User: The target is a polyketide cyclase from the Terrabacteria group.

Target sequence: MSMITISIKISLPKEEVWKQIADIESHTSWMADAETITITSEKNQGVGTTFDCETKVGPFRLTDRMEITDWQENLVMGVAHSGVVTGRGHFTLESIGDSETLFSWEETLRFPWWMGGPVGALFARPVLKAIWKRNLKRLKNILEE

Starting minibinder: SAFEVLLELIKQYGANPYGAIMIIHLMLRLYREGKLSAKEVVKLYKEILKVIEEEDEKDEKNQ

Here is the predicted structure of the unmutated complex.
């Protein structure tokens, strides 16, 4: 298992940041590697919401099944996912001033043994942080426009 | 060559998290099998980071 944490400052109150991330289908606008998100549950917010996230890697189409496991409005969104790599993640929002939010993305991943397990995860960690930092920059840009 | 194939995969998929994970695994496997040198592994790893940086720069220019 491997834990990755990355953060970015967004020049908006946390309530405005939450409005964007609470719209689960809109995550495709800032997660450049997510092509489609399809809500599969009857509800589209809150604990128990499920959705499929689809991406392509060349000729391969990969689908992650996701479930919201924690939902504290304006504070925390927890997600469990399974696919090629199984994981749990949390978005957390923290006010760092009247008009500024620290958005954090924490992810714990379990790699299958054929992908190197913990050793493979160790080498992948800096690369994944770079990819996810780029995603957070996109989110910041969308919100601050 | 193994090096050239991996370099092409990095150009196409290195900024995708699933692509990057699979490339890193394949790179380490080929190193253990003696099909890549340590020098080649280091070059490939740096290329992954470069591809991500290039995508980041494109995003900044489009903003």
């Amino acid at each position: 298992m491997s834990m990755i944490t990355i953060s970015i400052k967004i020049s908006l109150p946390k309530e405005e940041v939450w409005k964007q991330i609470a719209d689960i289908e809109s995550h495709t606008s800032w997660m450049a590697d997510a092509e489609t998100i399809t809500i599969t549950s009857e509800k589209n917010q809150g604990v128990g919401t499920t959705f499929d996230c689809e991406t392509k890697v060349g000729p391969f189409r990969l689908t992650d099944r996701m479930e919201i496991t924690d939902w504290q409005e304006n504070l925390v969104m927890g997600v469990a996912h399974s696919g090629v790599v199984t994981g749990r993640g949390h978005f957390t929002l923290e006010s760092i001033g009247d008009s500024e939010t620290l958005f954090s993305w924490e992810e714990t991943l379990r790699f299958p043994w054929w992908m190197g397990g913990p050793v493979g995860a160790l080498f992948a960690r800096p690369v994944l942080k770079a990819i996810w930092k780029r995603n957070l920059k996109r989110l910041k840009n969308i919100l601050e426009e | 060559s193994a090096f050239e194939v991996l370099l092409e995969l990095i150009k196409q998929y290195g900024a995708n998290p699933y692509g990057a994970i699979m490339i890193i695994h394949l790179m380490l496997r080929l190193y253990r099998e003696g099909k890549l040198s340590a020098k080649e592994v280091v070059k490939l790893y740096k290329e992954i980071l470069k591809v991500i940086e290039e995508e980041d720069e494109k995003d900044e220019k489009n903003q």

All structures and outcomes here are computed predictions, not experimental measurements.

Consider the binder replacement Ile24→His. Does it raise, lower or preserve binding?

Advisor: It lowers predicted binding sharply. Ile24, in the binder's second helix, rests against target Phe123, Ala124 and Val127. The histidine candidate cannot be placed reliably, perhaps because a polar ring suits that greasy patch poorly.

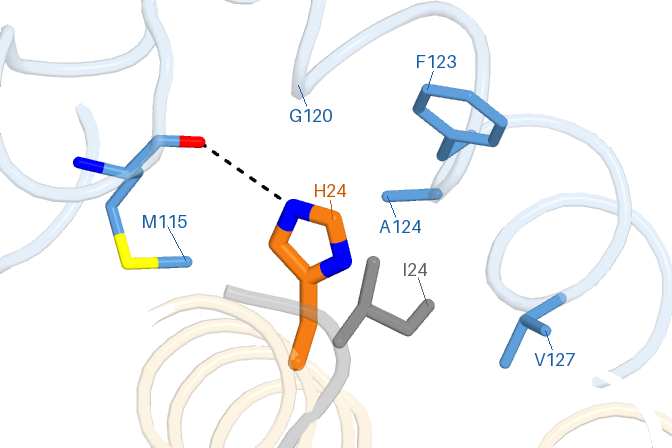
Ile24→His near target Phe123, Ala124 and Val127, with the old side chain gray, the new one orange and target residues blue. Each close-up shows one of several predicted models, with close polar atoms joined by dashes; the text follows the consensus of the predictions, so the two can differ.

User: Does Glu55→Ser make the association less stable?

Advisor: No, modelled stability is about the same, so the starting design remains the incumbent. Glu55, in the third helix, forms a salt bridge with target Arg134, which serine hardly reaches. Binder Asp59 also loses its bridge to that arginine, but a new hydrogen bond from the backbone of binder Ala15 may compensate.

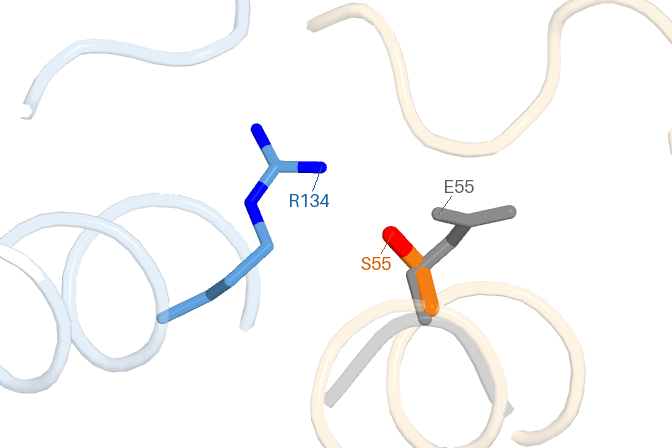
Glu55→Ser beside target Arg134.

User: Should a candidate with Ile24→Tyr and Leu28→Val bind worse than the incumbent?

Advisor: Yes, far worse in the prediction. Both original second-helix residues touch target Phe123, and the candidate has no dependable bound arrangement. Tyrosine may be too bulky or valine too short, but their effects cannot be separated.

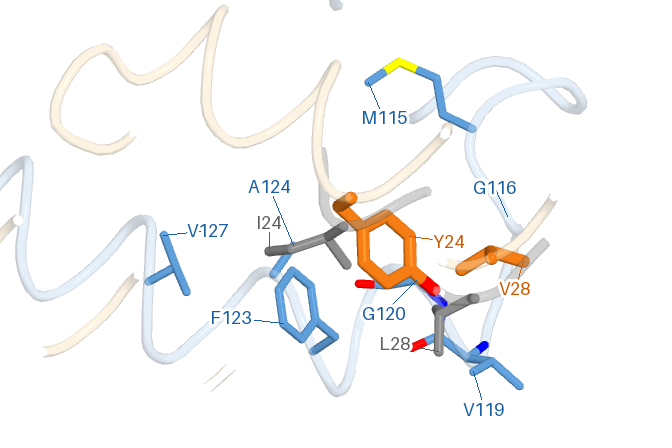
Ile24→Tyr and Leu28→Val near target Phe123, Ala124 and Val127.

User: What does Ile21→Arg do to binding?

Advisor: It greatly lowers predicted binding. Ile21, in the second helix, nestles among target Phe111, Met115 and Leu128. No trustworthy complex emerges with arginine, plausibly because burying a charge among nonpolar side chains is costly.

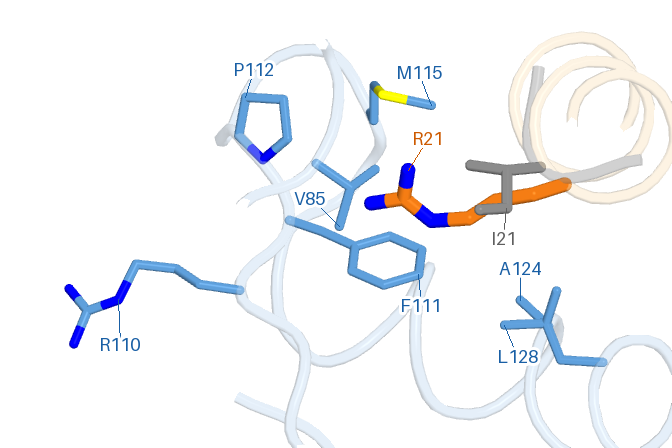
Ile21→Arg laid onto the earlier design's pose, near target Phe111, Met115 and Leu128.

User: Does Ile24→Val destabilize the association?

Advisor: Yes, it is predicted to be less stable. Valine keeps target Phe123 and Ala124 but, being one carbon smaller, loses Val127. Reach seems to matter here as well as hydrophobicity.

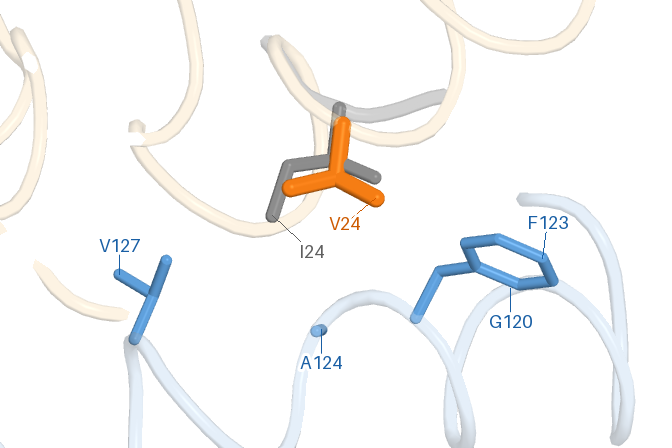
Ile24→Val facing target Phe123, Ala124 and Val127.

User: Should Pro17→Arg with Ile21→Leu bind worse than the incumbent?

Advisor: No, it is expected to bind better, and both second-helix replacements carry forward. Pro17 touches target Asp33 and Ile131. Arginine gives up Ile131 but gains a salt bridge to target Asp64 and a backbone hydrogen bond to Asp33, a kind proline cannot donate. Leu21 keeps target Met115 and Leu128 while losing Phe111. Neither replacement can be credited alone.

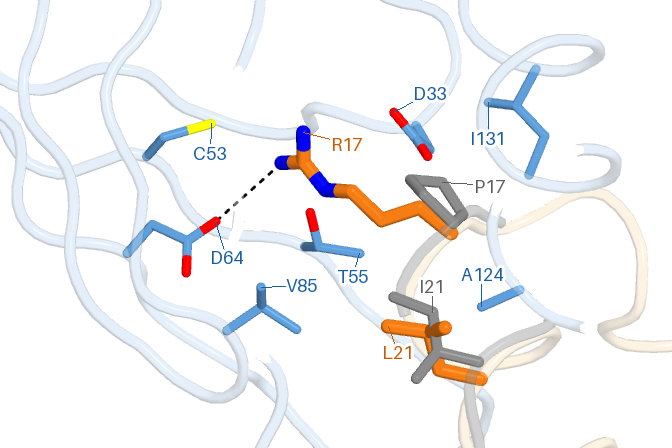
Pro17→Arg and Ile21→Leu near target Asp33, Asp64 and Ile131.

User: Consider Asp59→Ala. Is binding raised, lowered or preserved?

Advisor: Predicted binding is preserved, and the incumbent stays. This third-helix position trades a salt bridge with target Arg138 for simple packing against it, suggesting that the charge pair adds little.

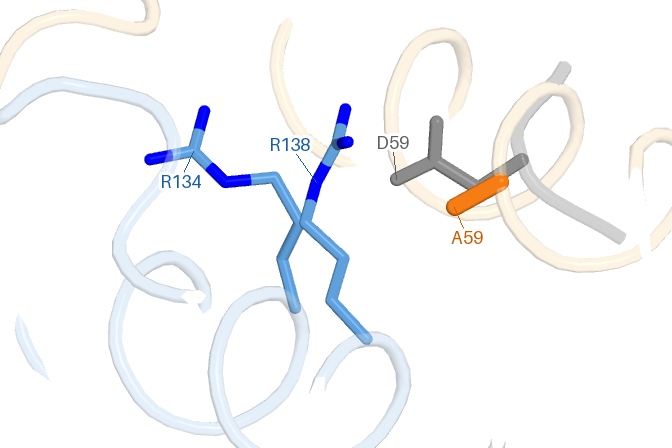
Asp59→Ala beside target Arg134 and Arg138.

User: Does Leu28→Met make the complex less stable?

Advisor: Yes, computed stability falls. Both side chains lie against target Phe123, so the contacts do not explain the drop. Methionine's greater flexibility is one possible cost.

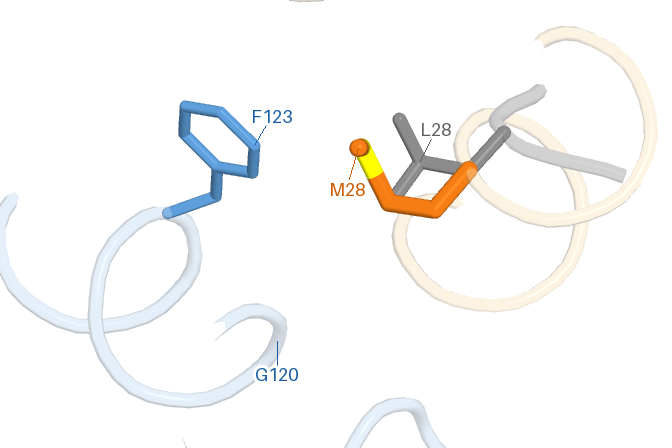
Leu28→Met near target Gly120 and Phe123.

User: In deciding what to keep, should I expect Ala15→Ser with His25→Phe to bind worse?

Advisor: No, predicted binding is about the same, and neither is kept. Binder loop position 15 retains its backbone hydrogen bond to target Arg134. In the second helix, phenylalanine loses histidine's hydrogen bond to the backbone of target Trp114, but still touches that residue and adds neighboring Met115, possibly an even trade.

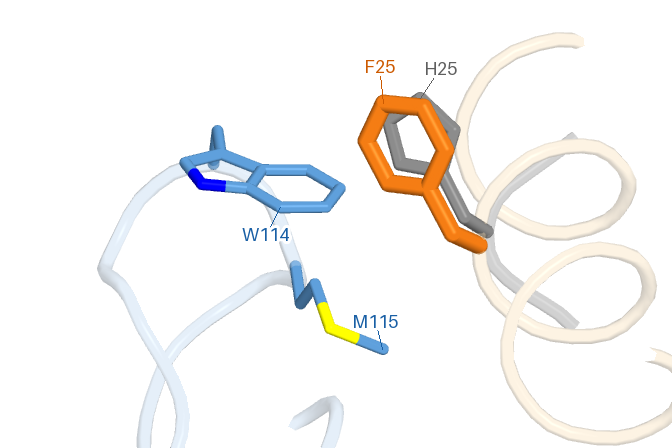
His25→Phe beside target Trp114 and Met115.

User: Take Ala15→Met. Does binding rise, fall or hold?

Advisor: It falls steeply in the prediction. The backbone hydrogen bond to target Arg134 survives, and the contacts offer no clear cause. Since serine is tolerated in the previous candidate, this loop position may need a small side chain.

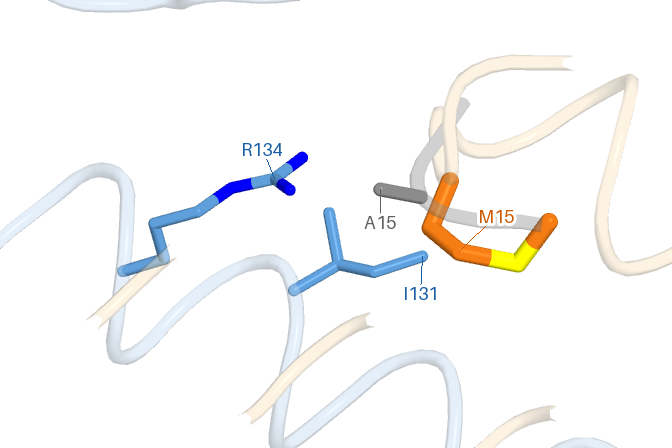
Ala15→Met near target Ile131 and Arg134.

User: Do Tyr18→Ala and Asp59→Glu together weaken the association?

Advisor: Yes, the modelled association is much weaker. Tyr18, in the second helix, contacts target Thr55, Leu62 and Val84 and hydrogen-bonds to Asp64, whereas alanine only grazes the site. Glu59 keeps the salt bridge to target Arg138. Losing tyrosine is the likelier cause, though this candidate does not isolate it.

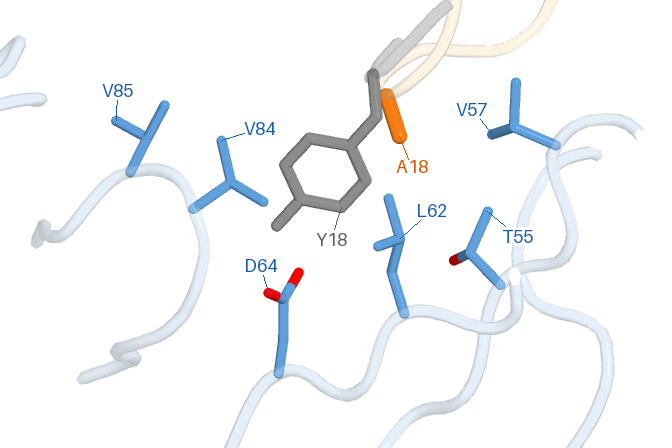
Tyr18→Ala among target Thr55, Leu62, Asp64 and Val84.

User: Should the Ile48→Arg candidate bind worse than the incumbent?

Advisor: Yes, it is predicted to bind far worse. Ile48, in the third helix, leans on target Val127, and with arginine the binder's placement becomes uncertain. A long, charged side chain probably fits badly against this nonpolar surface.

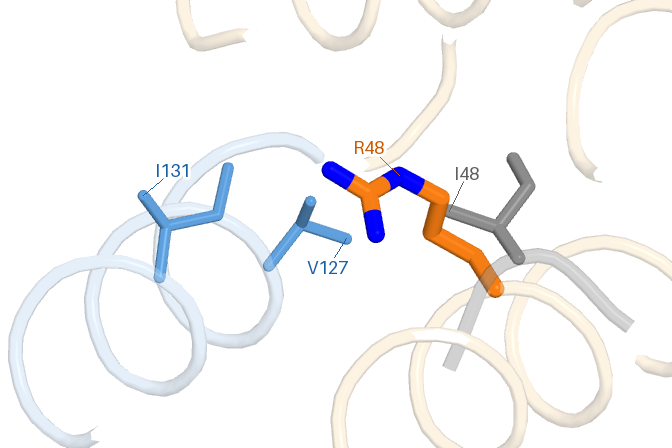
Ile48→Arg near target Val127 and Ile131.

User: Consider Arg17→Gln. Which way does binding go?

Advisor: Predicted binding rises, making this the incumbent. Glutamine loses the salt bridge to target Asp64 but keeps the backbone bond to Asp33, touches Ile131 and hydrogen-bonds to Trp132. Binder Asn16 also gains a hydrogen bond to target Asp33, and binder Asp59 regains its bridge to target Arg134. A shorter, neutral amide may better suit this partly polar, partly greasy spot.

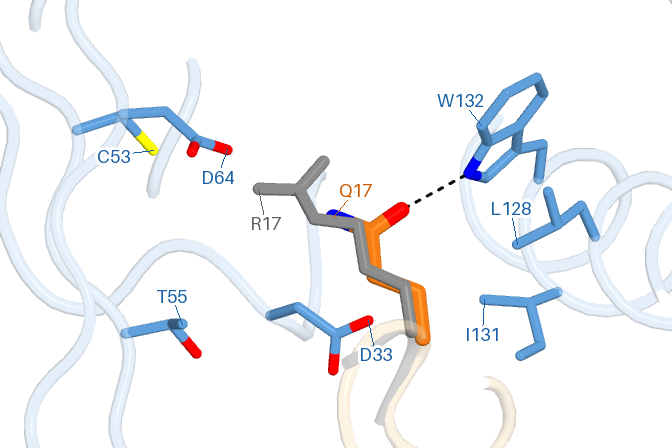
Arg17→Gln among target Asp33, Asp64, Ile131 and Trp132.

User: Is the association less stable with Tyr18→Lys and Glu60→Trp?

Advisor: Yes, predicted stability drops greatly. Lysine forms a salt bridge with target Asp64 and still touches Thr55 and Leu62, but loses Val84. Binder Leu21 also loses target Met115. Position 60, in the third helix, scarcely meets the target before or after. That points to the missing aromatic ring, although tryptophan could contribute.

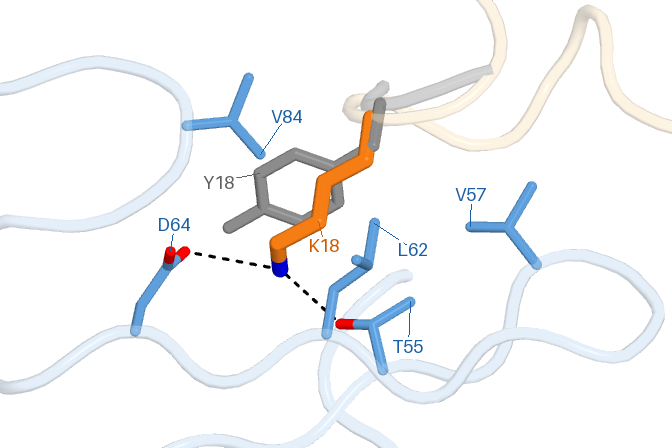
Tyr18→Lys among target Thr55, Leu62, Asp64 and Val84.

User: Would Ile24→Ser bind worse than the incumbent?

Advisor: Yes, far worse by prediction. Serine retains target Phe123 but loses Ala124 and Val127, and two binder salt bridges to target Arg134 disappear. It is probably both too small and too polar for this patch.

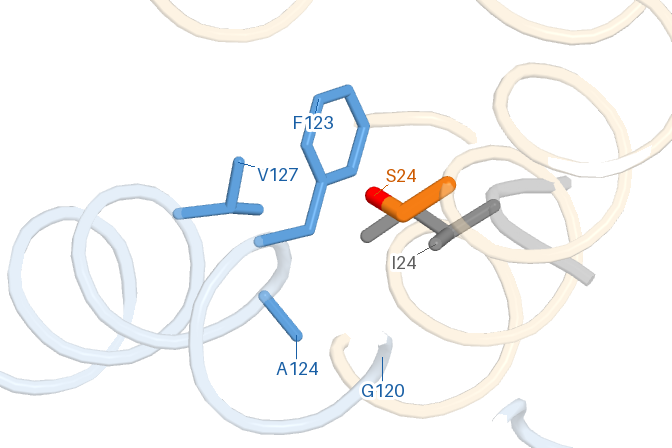
Ile24→Ser facing target Phe123, Ala124 and Val127.

User: Does Ala20→Lys raise, lower or preserve binding?

Advisor: It lowers computed binding. Ala20, in the second helix, only brushes target Val127 and Ile131. Lysine makes fuller contact with both, but binder Ile24 loses target Ala124. The added bulk may disturb nearby packing while bringing a charge to a nonpolar surface.

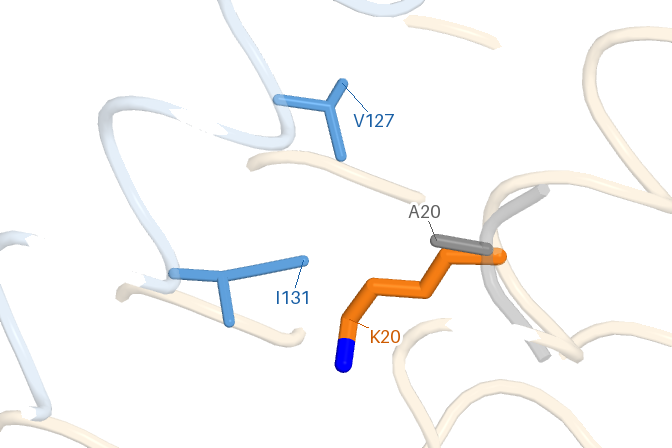
Ala20→Lys beside target Val127 and Ile131.

User: Does Asp56→Ala make the association less stable?

Advisor: No, it is predicted to become more stable, and the replacement is kept. Asp56, in the third helix, forms a salt bridge with target Lys137, while alanine rests against target Arg134 instead. Salt bridges near water often yield little net benefit, so the new packing may be worth more. Alanine also favors helix formation.

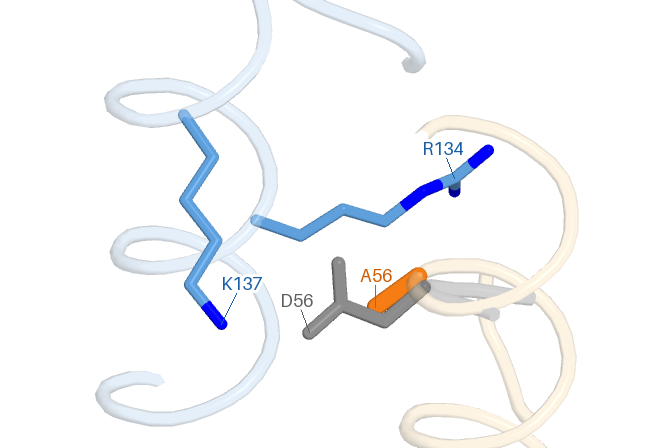
Asp56→Ala near target Arg134 and Lys137.

User: Which design is best overall?

Advisor: The one carrying Pro17→Gln, Ile21→Leu and Asp56→Ala, with position 17 reached by way of arginine. It is predicted to bind far better than the start, and its interface is modelled with confidence.

Final sequence: SAFEVLLELIKQYGANQYGALMIIHLMLRLYREGKLSAKEVVKLYKEILKVIEEEAEKDEKNQ

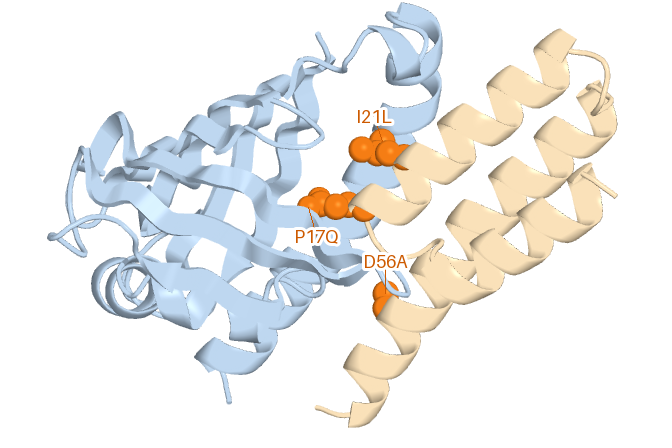
The whole final complex, with the target pale blue, the binder pale orange and side chains that differ from the start as orange spheres.

User: What does this target want from a binder?

Advisor: The predictions favor a closely fitted hydrophobic center. Binder Leu21 meets target Met115 and Leu128, while binder Ile24 and Leu28 cover the patch around target Phe123. Isoleucine does best among the residues tried at 24, and leucine beats methionine at 28. From the third helix, binder Tyr45, Ile48 and Leu49 gather around target Val127, and binder Ile52 meets target Ala130 and Ile131.

Beside that center, they favor side chains that combine packing with hydrogen bonds: binder Gln17 at target Asp33, Ile131 and Trp132, and probably binder Tyr18 at target Asp64 and its neighbors. Binder position 25 appears to accept either histidine or phenylalanine against target Trp114.

Individual salt bridges from binder positions 55, 56 and 59 to target Arg134, Lys137 and Arg138 look dispensable, and alanine is preferred to aspartate at 56. The predictions argue against long, positively charged residues at binder positions 20, 21 and 48, smaller or polar ones at 24, bulk at 15 and, most likely, removing the ring at 18.